Designing an antibody Fv against a bacterial HicA toxin

Our target is a HicA family toxin from a type II toxin-antitoxin system: MPKKIRELIRELGNSGFYEISRAGKGSHRKFAHLNYSGSVTVSGNPSDDAKPYQEKQVRIASEVTKS

Our starting antibody has these variable domains: VH: EVQLVESGGGLVQPGGSLRLSCAASGFTIDDYKIHWVRQAPGKGLEWVAATWPGYGATTYADSVKGRFTISADTSKNTAYLQMNSLRAEDTAVYYCARGLSESSNYLAYWGQGTLVTVSS VL: DIQMTQSPSSLSASVGDRVTITCRASQSIYDKLAWYQQKPGKAPKLLIYSATSLQSGVPSRFSGSRSGTDFTLTISSLQPEDFATYYCQQVANGGTFGQGTKVEIK

Structure prediction before any mutation:
């Protein structure tokens, strides 16, 4: 079963990512980490199913920022 | 135009303390990651610490953790590096630097550097 | 920690030569790599970001490439102003620099 968007947001928060911008209501949210160059954009409502590419992007960012 | 100016370097004895300043202009430091990078005479570059003032985040290289504290004063648009328990191996030119963009760690803007000499 | 192994530590070259400098990361850093040029008494200058992207104002004779965890900086035709020390830096987690490569006139 695909993860929900809110699960991806929780995973980013648990990995030390901060929300740096929120364009419009319930649309695109950008996250960044002090040690990681770049940002991760998560689109969709928290209750929506995540798409495979979103799961992959969050997994990569979380993996490289592990101590 | 983006500028970074370091100050506060000088001669200090081992075990002593020194505070470096990084005065920024042309951008608001709250929005950007500020890095300190040092270079011992005749040696390569070594990353020291970073802060993201708007988020209250800090991180340190293992070689300085527990001895150095990075901070910022947004009202003065200035970052600081408080250096305690200084050792001879901390002797270096200290640069502050800013990323290419708010979330970037590609260091596109650098100050001129300030020399810290730790010697008896 | 992610280690960056840079080679060679120094090289001698003539104006017009093709110069290559290599960095290897101890683990995958994807494209999170920068190249810098530094001249004596000056702060480093960003040349390449994201492994292959040329920074604004940097001559097109500079290029970057990636193969897995191996990264290369190439200067296609060395100019007098290119004699300097070059550093790579990974920015996937923190910011580890390579040891540097000094490019000297032959």
């Amino acid at each position: 079963m695909p993860k929900k968007i809110r699960e991806l947001i929780r995973e980013l928060g648990n990995s030390g990512f901060y929300e740096i911008s929120r364009a419009g209501k319930g649309s695109h949210r950008k996250f960044a980490h002090l040690n990681y160059s770049g940002s991760v954009t998560v689109s969709g409502n928290p209750s929506d199913d995540a798409k495979p590419y979103q799961e992959k992007q969050v997994r990569i960012a979380s993996e490289v920022t592990k101590s | 135009e983006v500028q970074l100016v370091e100050s506060g370097g000088g001669l200090v004895q081992p075990g002593g303390s020194l505070r470096l300043s990084c005065a920024a202009s042309g951008f608001t430091i709250d929005d950007y990651k500020i890095h300190w990078v040092r270079q011992a005479p005749g040696k390569g570059l070594e990353w020291v610490a970073a802060t993201w003032p708007g988020y209250g985040a800090t991180t340190y290289a293992d070689s300085v953790k527990g001895r150095f504290t990075i901070s910022a004063d947004t009202s003065k648009n200035t970052a600081y590096l408080q250096m305690n328990s200084l050792r001879a191996e901390d002797t270096a030119v200290y640069y502050c630097a800013r990323g290419l963009s708010e979330s970037s760690n590609y260091l596109a803007y650098w100050g001129q550097g300030t020399l810290v000499t730790v010697s008896s | 920690d992610i280690q960056m192994t840079q080679s060679p530590s120094s090289l001698s070259a003539s104006v017009g030569d093709r110069v290559t400098i290599t960095c290897r990361a101890s683990q995958s850093i994807y494209d999170k790599l920068a190249w810098y040029q530094q001249k004596p008494g000056k702060a480093p200058k960003l040349l390449i970001y994201s492994a292959t992207s040329l920074q604004s104002g940097v001559p097109s004779r500079f290029s970057g490439s990636r193969s897995g965890t191996d990264f290369t900086l190439t200067i296609s035709s060395l100019q007098p102003e290119d004699f300097a020390t070059y550093y790579c830096q990974q920015v996937a987690n923190g910011g580890t620099f390579g040891q540097g490569t000094k490019v000297e006139i032959k």

Every structure and binding outcome here comes from computation, and none from an assay. Numbering runs sequentially along each chain. Antibody residues carry HC or LC, for heavy or light chain, and unlabelled residues belong to the target.

The site centers on a target loop running from Ala32 to Gly38. In the starting model, HC CDR2 covers Leu34 and nearby Tyr18 and Ile20. HC Lys33 and both CDR3 loops hydrogen-bond to the loop's backbone, while the light chain also reaches a helix bearing Ile60, Val64 and Thr65.

1. We begin with LC A92T, which is predicted to bind about as tightly as the starting design. LC Ala92 only grazes the target, and the larger threonine rests against Val64. Meanwhile, LC Val91 loses its backbone hydrogen bond to Ser37, so gains and losses may cancel. We keep the starting design.

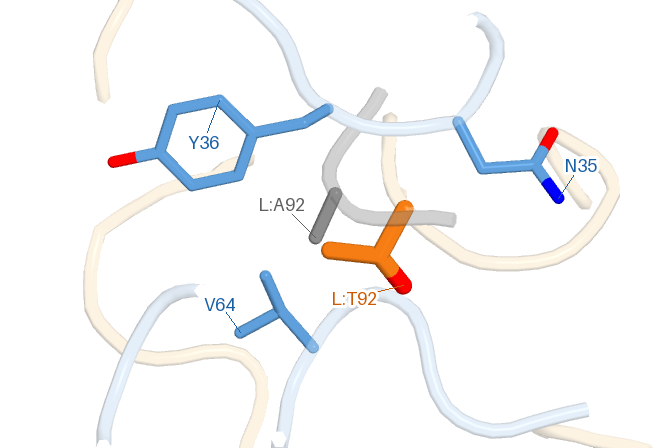
LC A92T beside Asn35, Tyr36 and Val64, with the old side chain in gray, the new one in orange and the target in blue. Dashes in these pictures mark polar contacts in a single prediction; the text follows the consensus of the predictions, so the two can differ.

2. When HC N105I and LC N93K are introduced, predicted binding is greatly weakened. HC Asn105 hydrogen-bonds to the backbone of Leu34, which an isoleucine side chain cannot do, and LC Asn93 bonds to the backbone of Val64 and Lys66. The variant has no reliable docking, and either mutation could be responsible.

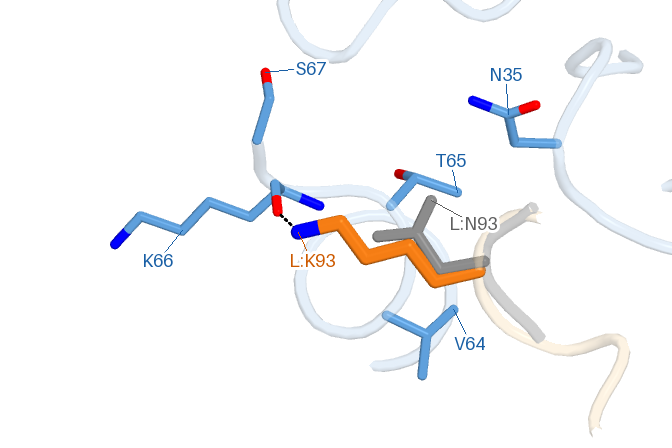
LC N93K with Asn35, Val64, Thr65, Lys66 and Ser67.

3. Applied together, HC S103Y, LC Y30Q and LC A92V yield a much looser predicted binder. HC Tyr103 keeps the backbone bond to Gly38 and reaches Ile20, while LC Val92 meets Tyr36 and Val64. LC Gln30 bonds to Tyr36 but gives up the aromatic ring's contact with Val64. LC Gly94 also loses its backbone bond to Asn35. These losses may outweigh the added contacts.

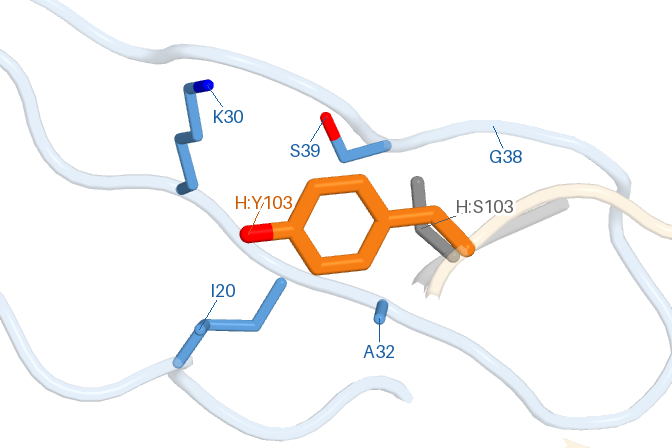
HC S103Y with Ile20, Lys30, Ala32, Gly38 and Ser39.

4. The computed outcome of HC S104H with LC A92V is a loss in binding. Both positions go from marginal contact to real packing, the histidine on Gly38 and the valine on Val64. Yet the bond between LC Gly94 and Asn35 disappears again. Both variants carrying LC Val92 share that loss, hinting that it disturbs its own loop.

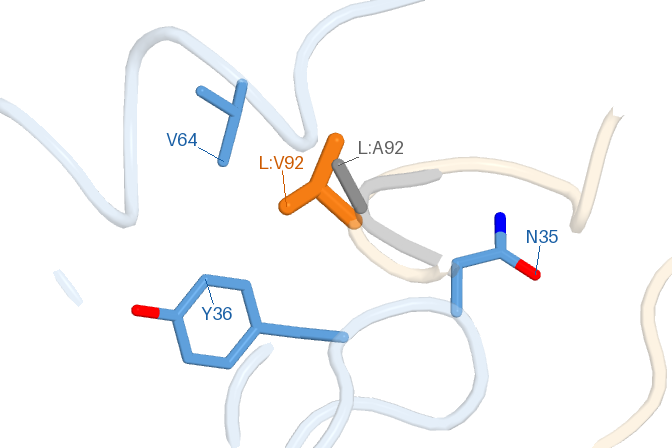
LC A92V with Asn35, Tyr36 and Val64.

5. What HC A50L, HC N105R and LC G94H do, basically, is sharply reduce predicted binding. The original residues sit close against Leu34, Ser37 and Asn35, respectively, and every replacement is bulkier. Crowding is plausible, but the model finds no dependable arrangement in which to check it.

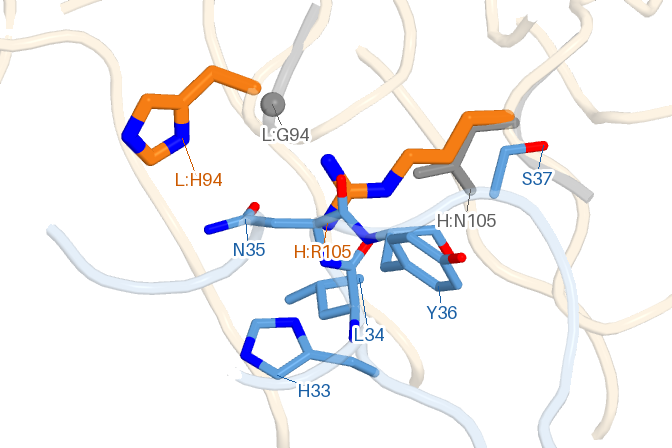
HC N105R and LC G94H, laid onto the earlier design's pose, beside the target's His33 to Ser37.

6. Between the best design so far and the HC S103I variant, the better predicted binder is the former, by a wide margin. HC Ser103 lies against Gly38, backbone bonded to backbone. With isoleucine, no convincing complex emerges. A branched, nonpolar side chain probably fits poorly in this close, polar approach.

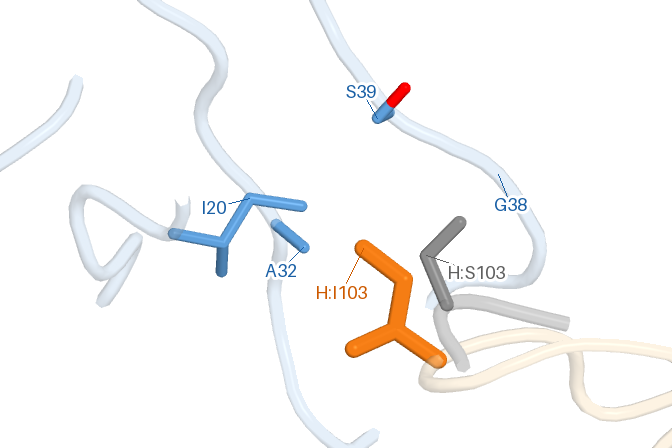
HC S103I, laid onto the earlier design's pose, with Ile20, Ala32, Gly38 and Ser39.

7. Next comes LC N93E, and the result is a looser predicted binder. The asparagine amide can donate hydrogen bonds to backbone carbonyls, whereas a charged glutamate cannot. The bonds to Val64 and Lys66 vanish, the new residue hardly reaches the target, and LC Gly94 lets go of Asn35. This suggests that the position needs a donor.

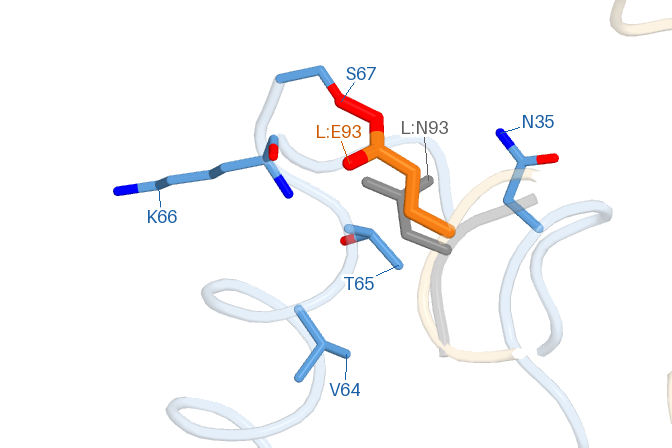
LC N93E with Asn35, Val64, Thr65, Lys66 and Ser67.

8. With HC S103R introduced, modelled binding is severely weakened. The serine's snug contact with Gly38 gives way to a complex that cannot be placed with confidence. Arginine is long, and it would bring positive charge near Lys30, so both size and repulsion may count against it.

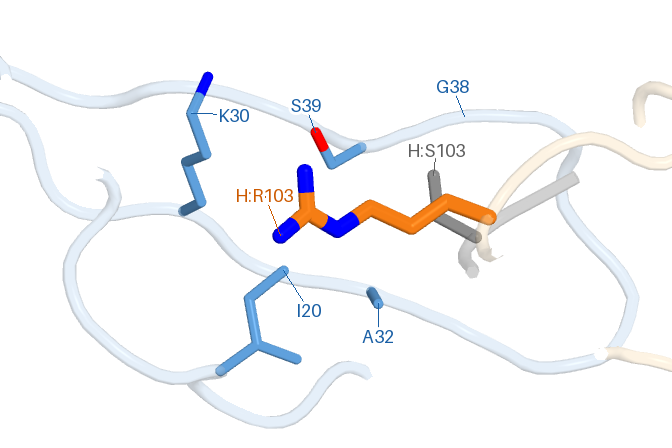
HC S103R with Ile20, Lys30, Ala32, Gly38 and Ser39.

9. Combining HC A50L, HC W52F and LC K32R gives a looser binder in the prediction. HC Leu50 still touches Leu34, and LC Arg32 keeps the lysine's contacts while adding a hydrogen bond to Tyr36. HC Phe52 retains Leu34 but loses the tryptophan's reach to Ile20 and Ala32, and HC Ala57 slips off Tyr18. Thinner coverage of this patch may contribute, though no mutation is isolated.

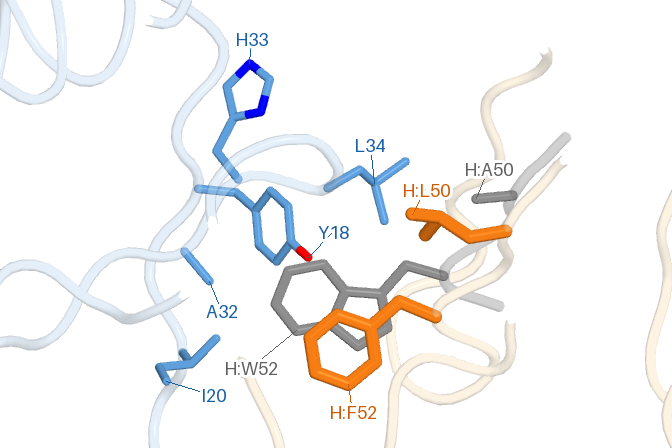
HC W52F and HC A50L with Tyr18, Ile20, Ala32, His33 and Leu34.

10. For HC K33Y, the predicted outcome is a large loss. HC Lys33 lays its flexible chain along Leu34 and hydrogen-bonds to the backbone of His33 and Tyr36. A rigid ring tipped with a hydroxyl is unlikely to reproduce that arrangement, and the variant finds no credible binding position.

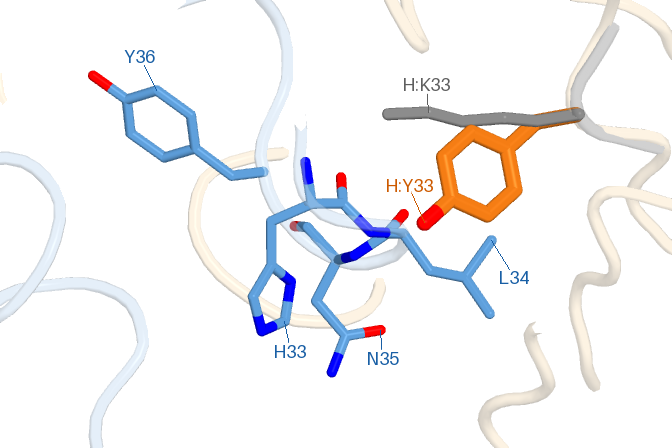
HC K33Y, laid onto the earlier design's pose, with His33, Leu34, Asn35 and Tyr36.

11. What HC S104G does is leave predicted binding about where it was. Serine and glycine both merely brush Ser37 and Gly38, so this side chain seems to contribute little. We stay with the starting design.

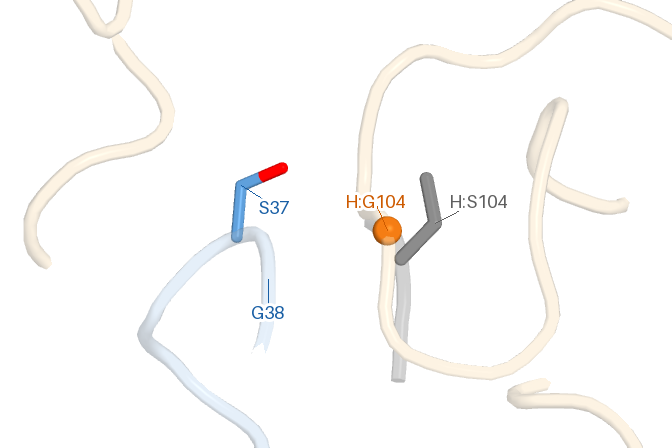
HC S104G with Ser37 and Gly38.

12. Set the LC K32H variant beside the best design so far, and the variant is predicted to bind far less well. LC Lys32 lies along Tyr36 and hydrogen-bonds to the backbone of Ser37. Histidine is shorter and mostly uncharged, so it probably cannot do both jobs. No trustworthy docking results.

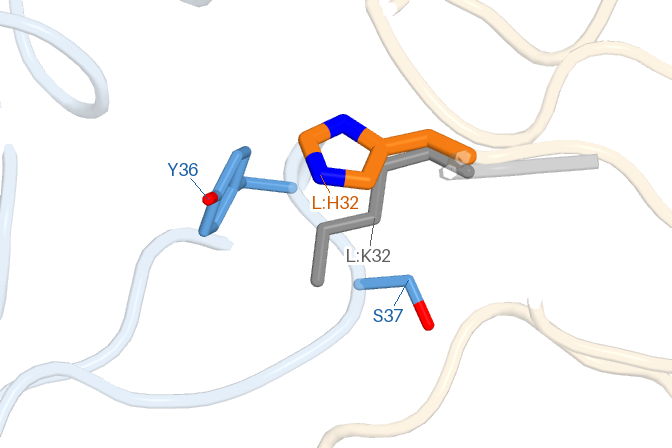
LC K32H, laid onto the earlier design's pose, with Tyr36 and Ser37.

13. Now we evaluate HC W52Y, HC T58S and HC S103D, and the result is a tighter predicted binder. HC Asp103 keeps the backbone bond to Gly38, adding a salt bridge with Lys30 and a hydrogen bond to Ser39. HC Tyr52 trades Ile20 and Ala32 for Tyr18 while holding Leu34, and HC position 58 remains peripheral. The charge pairing is an appealing explanation, but it is not tested alone. All three mutations go forward in the new best design so far.

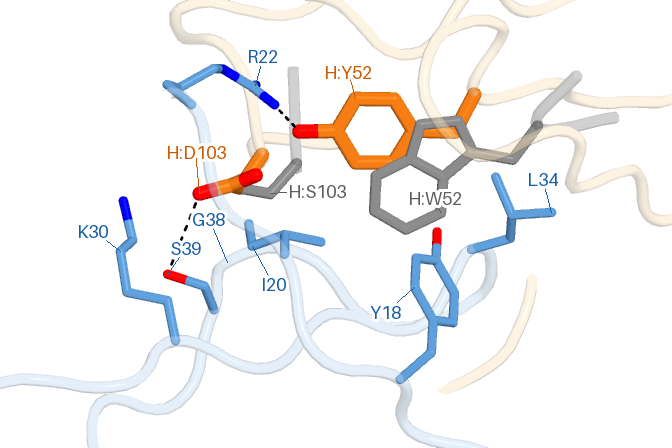
HC S103D and HC W52Y with Tyr18, Ile20, Arg22, Lys30, Leu34, Gly38 and Ser39.

14. When HC D31G and HC Y106R are added, predicted binding falls steeply. HC position 31 loses a faint contact with Arg22, while HC position 106 only skims Ser37 before and after. The contacts do not explain so large a drop. Both mutations make the antibody more positive, which might matter beside a basic target.

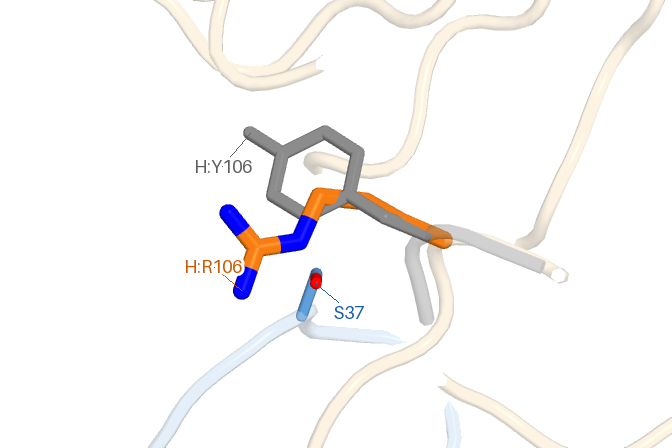
HC Y106R with Ser37.

15. HC T59P, applied to the same design, yields a far looser binder in the model. Proline still sits against Leu34 and Asn35, but the threonine's hydrogen bond to Asn35 is gone. HC Ala57 also loses Tyr18 and Leu34, suggesting that proline's constrained backbone distorts this part of HC CDR2.

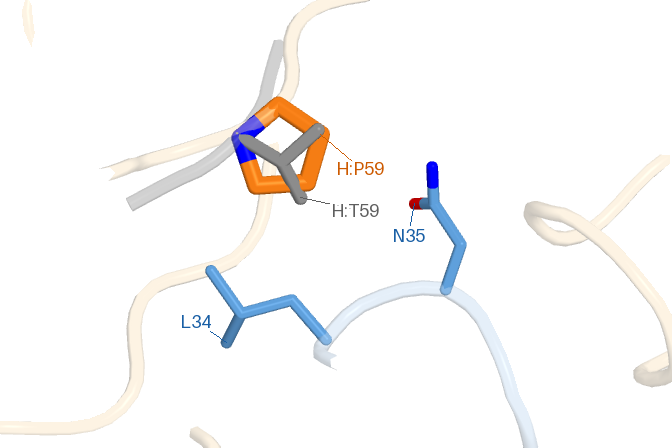
HC T59P with Leu34 and Asn35.

16. The expected effect of HC D103E with HC Y106L is weaker binding. Glutamate preserves the Lys30 salt bridge and the Gly38 backbone bond, and reaches Ile20, but drops the hydrogen bond to Ser39. HC Leu106, like the tyrosine, scarcely meets Ser37. The shorter acid may fit better, or HC Tyr106 may support its loop. Either way, the salt bridge alone does not secure the gain.

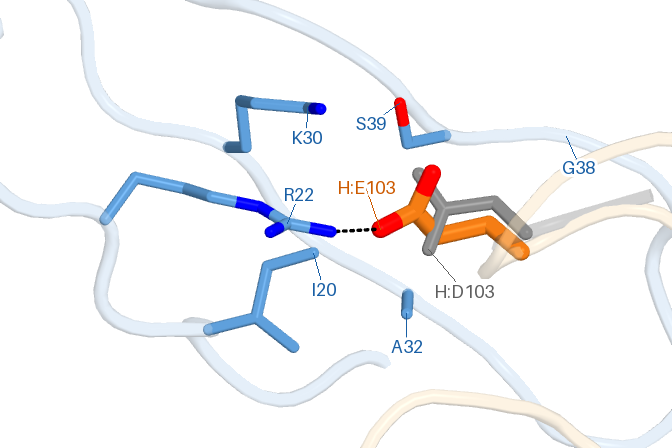
HC D103E with Ile20, Arg22, Lys30, Ala32, Gly38 and Ser39.

17. What HC A57R and LC T52S do together is boost predicted binding. HC Arg57 touches Tyr18 and Leu34, as alanine does, but its long chain and flat guanidinium can cover more surface. LC position 52 has no consistent target contact either way, making the arginine the likelier contributor, though that is unproven. We carry both forward.

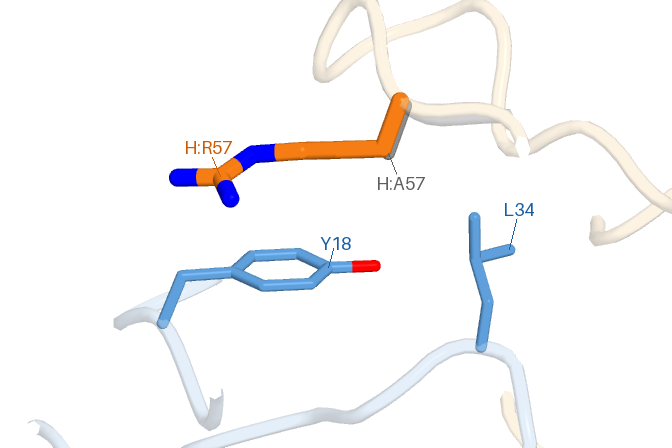
HC A57R with Tyr18 and Leu34.

18. Of the best design so far and its HC Y52R variant, the better predicted binder is the variant. Tyrosine packs against Tyr18 and Leu34, whereas arginine only grazes them and Ile20, so direct contact does not explain the gain. Neighbors may settle more favorably: HC Tyr55 shifts its hydrogen bond from the backbone of Ile20 to that of Ser21, and HC Asp103 meets Ala32. We keep this mutation.

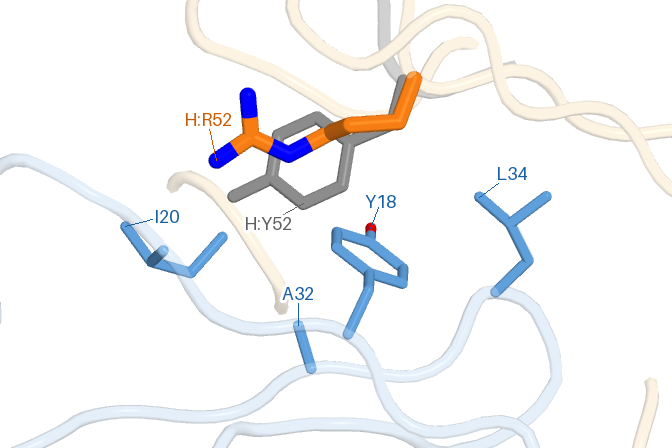
HC Y52R with Tyr18, Ile20, Ala32 and Leu34.

That variant is the best overall. It carries HC W52R, HC A57R, HC T58S, HC S103D and LC T52S, has a confidently modelled interface, and is predicted to bind far better than the start.

Here is its sequence: VH: EVQLVESGGGLVQPGGSLRLSCAASGFTIDDYKIHWVRQAPGKGLEWVAATRPGYGRSTYADSVKGRFTISADTSKNTAYLQMNSLRAEDTAVYYCARGLSEDSNYLAYWGQGTLVTVSS VL: DIQMTQSPSSLSASVGDRVTITCRASQSIYDKLAWYQQKPGKAPKLLIYSASSLQSGVPSRFSGSRSGTDFTLTISSLQPEDFATYYCQQVANGGTFGQGTKVEIK

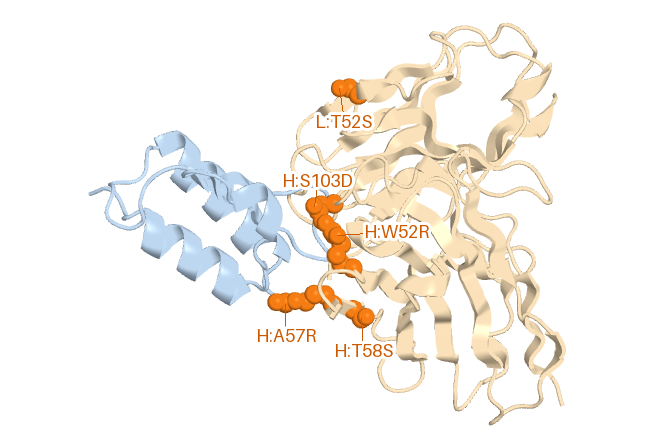
The whole final complex, with the target in pale blue, the antibody in pale orange and side chains that differ from the start as orange spheres.

So what does this target want? Above all, the predictions favor hydrogen bonds to its exposed backbone. Keep the long donors HC Lys33 and LC Lys32, the amides HC Asn105 and LC Asn93, and the backbone pairing of LC Val91 with Ser37 and LC Gly94 with Asn35. At HC position 103, they favor a short, polar side chain, with aspartate in the best design, although its Lys30 salt bridge is not among the final model's steady contacts.

Around that core, the predictions favor covering Tyr18, Ile20 and Leu34 with HC Tyr55, HC Arg57 and HC Thr59, and keeping LC Tyr30 against Ile60 and Val64. HC position 52 needs no aromatic ring and does best with arginine.

They argue against rings in place of either lysine, isoleucine or arginine at HC position 103, glutamate at LC position 93 and proline at HC position 59. More tentatively, they discourage replacing HC Tyr106 or adding bulk where the CDR3 loops meet the target's backbone.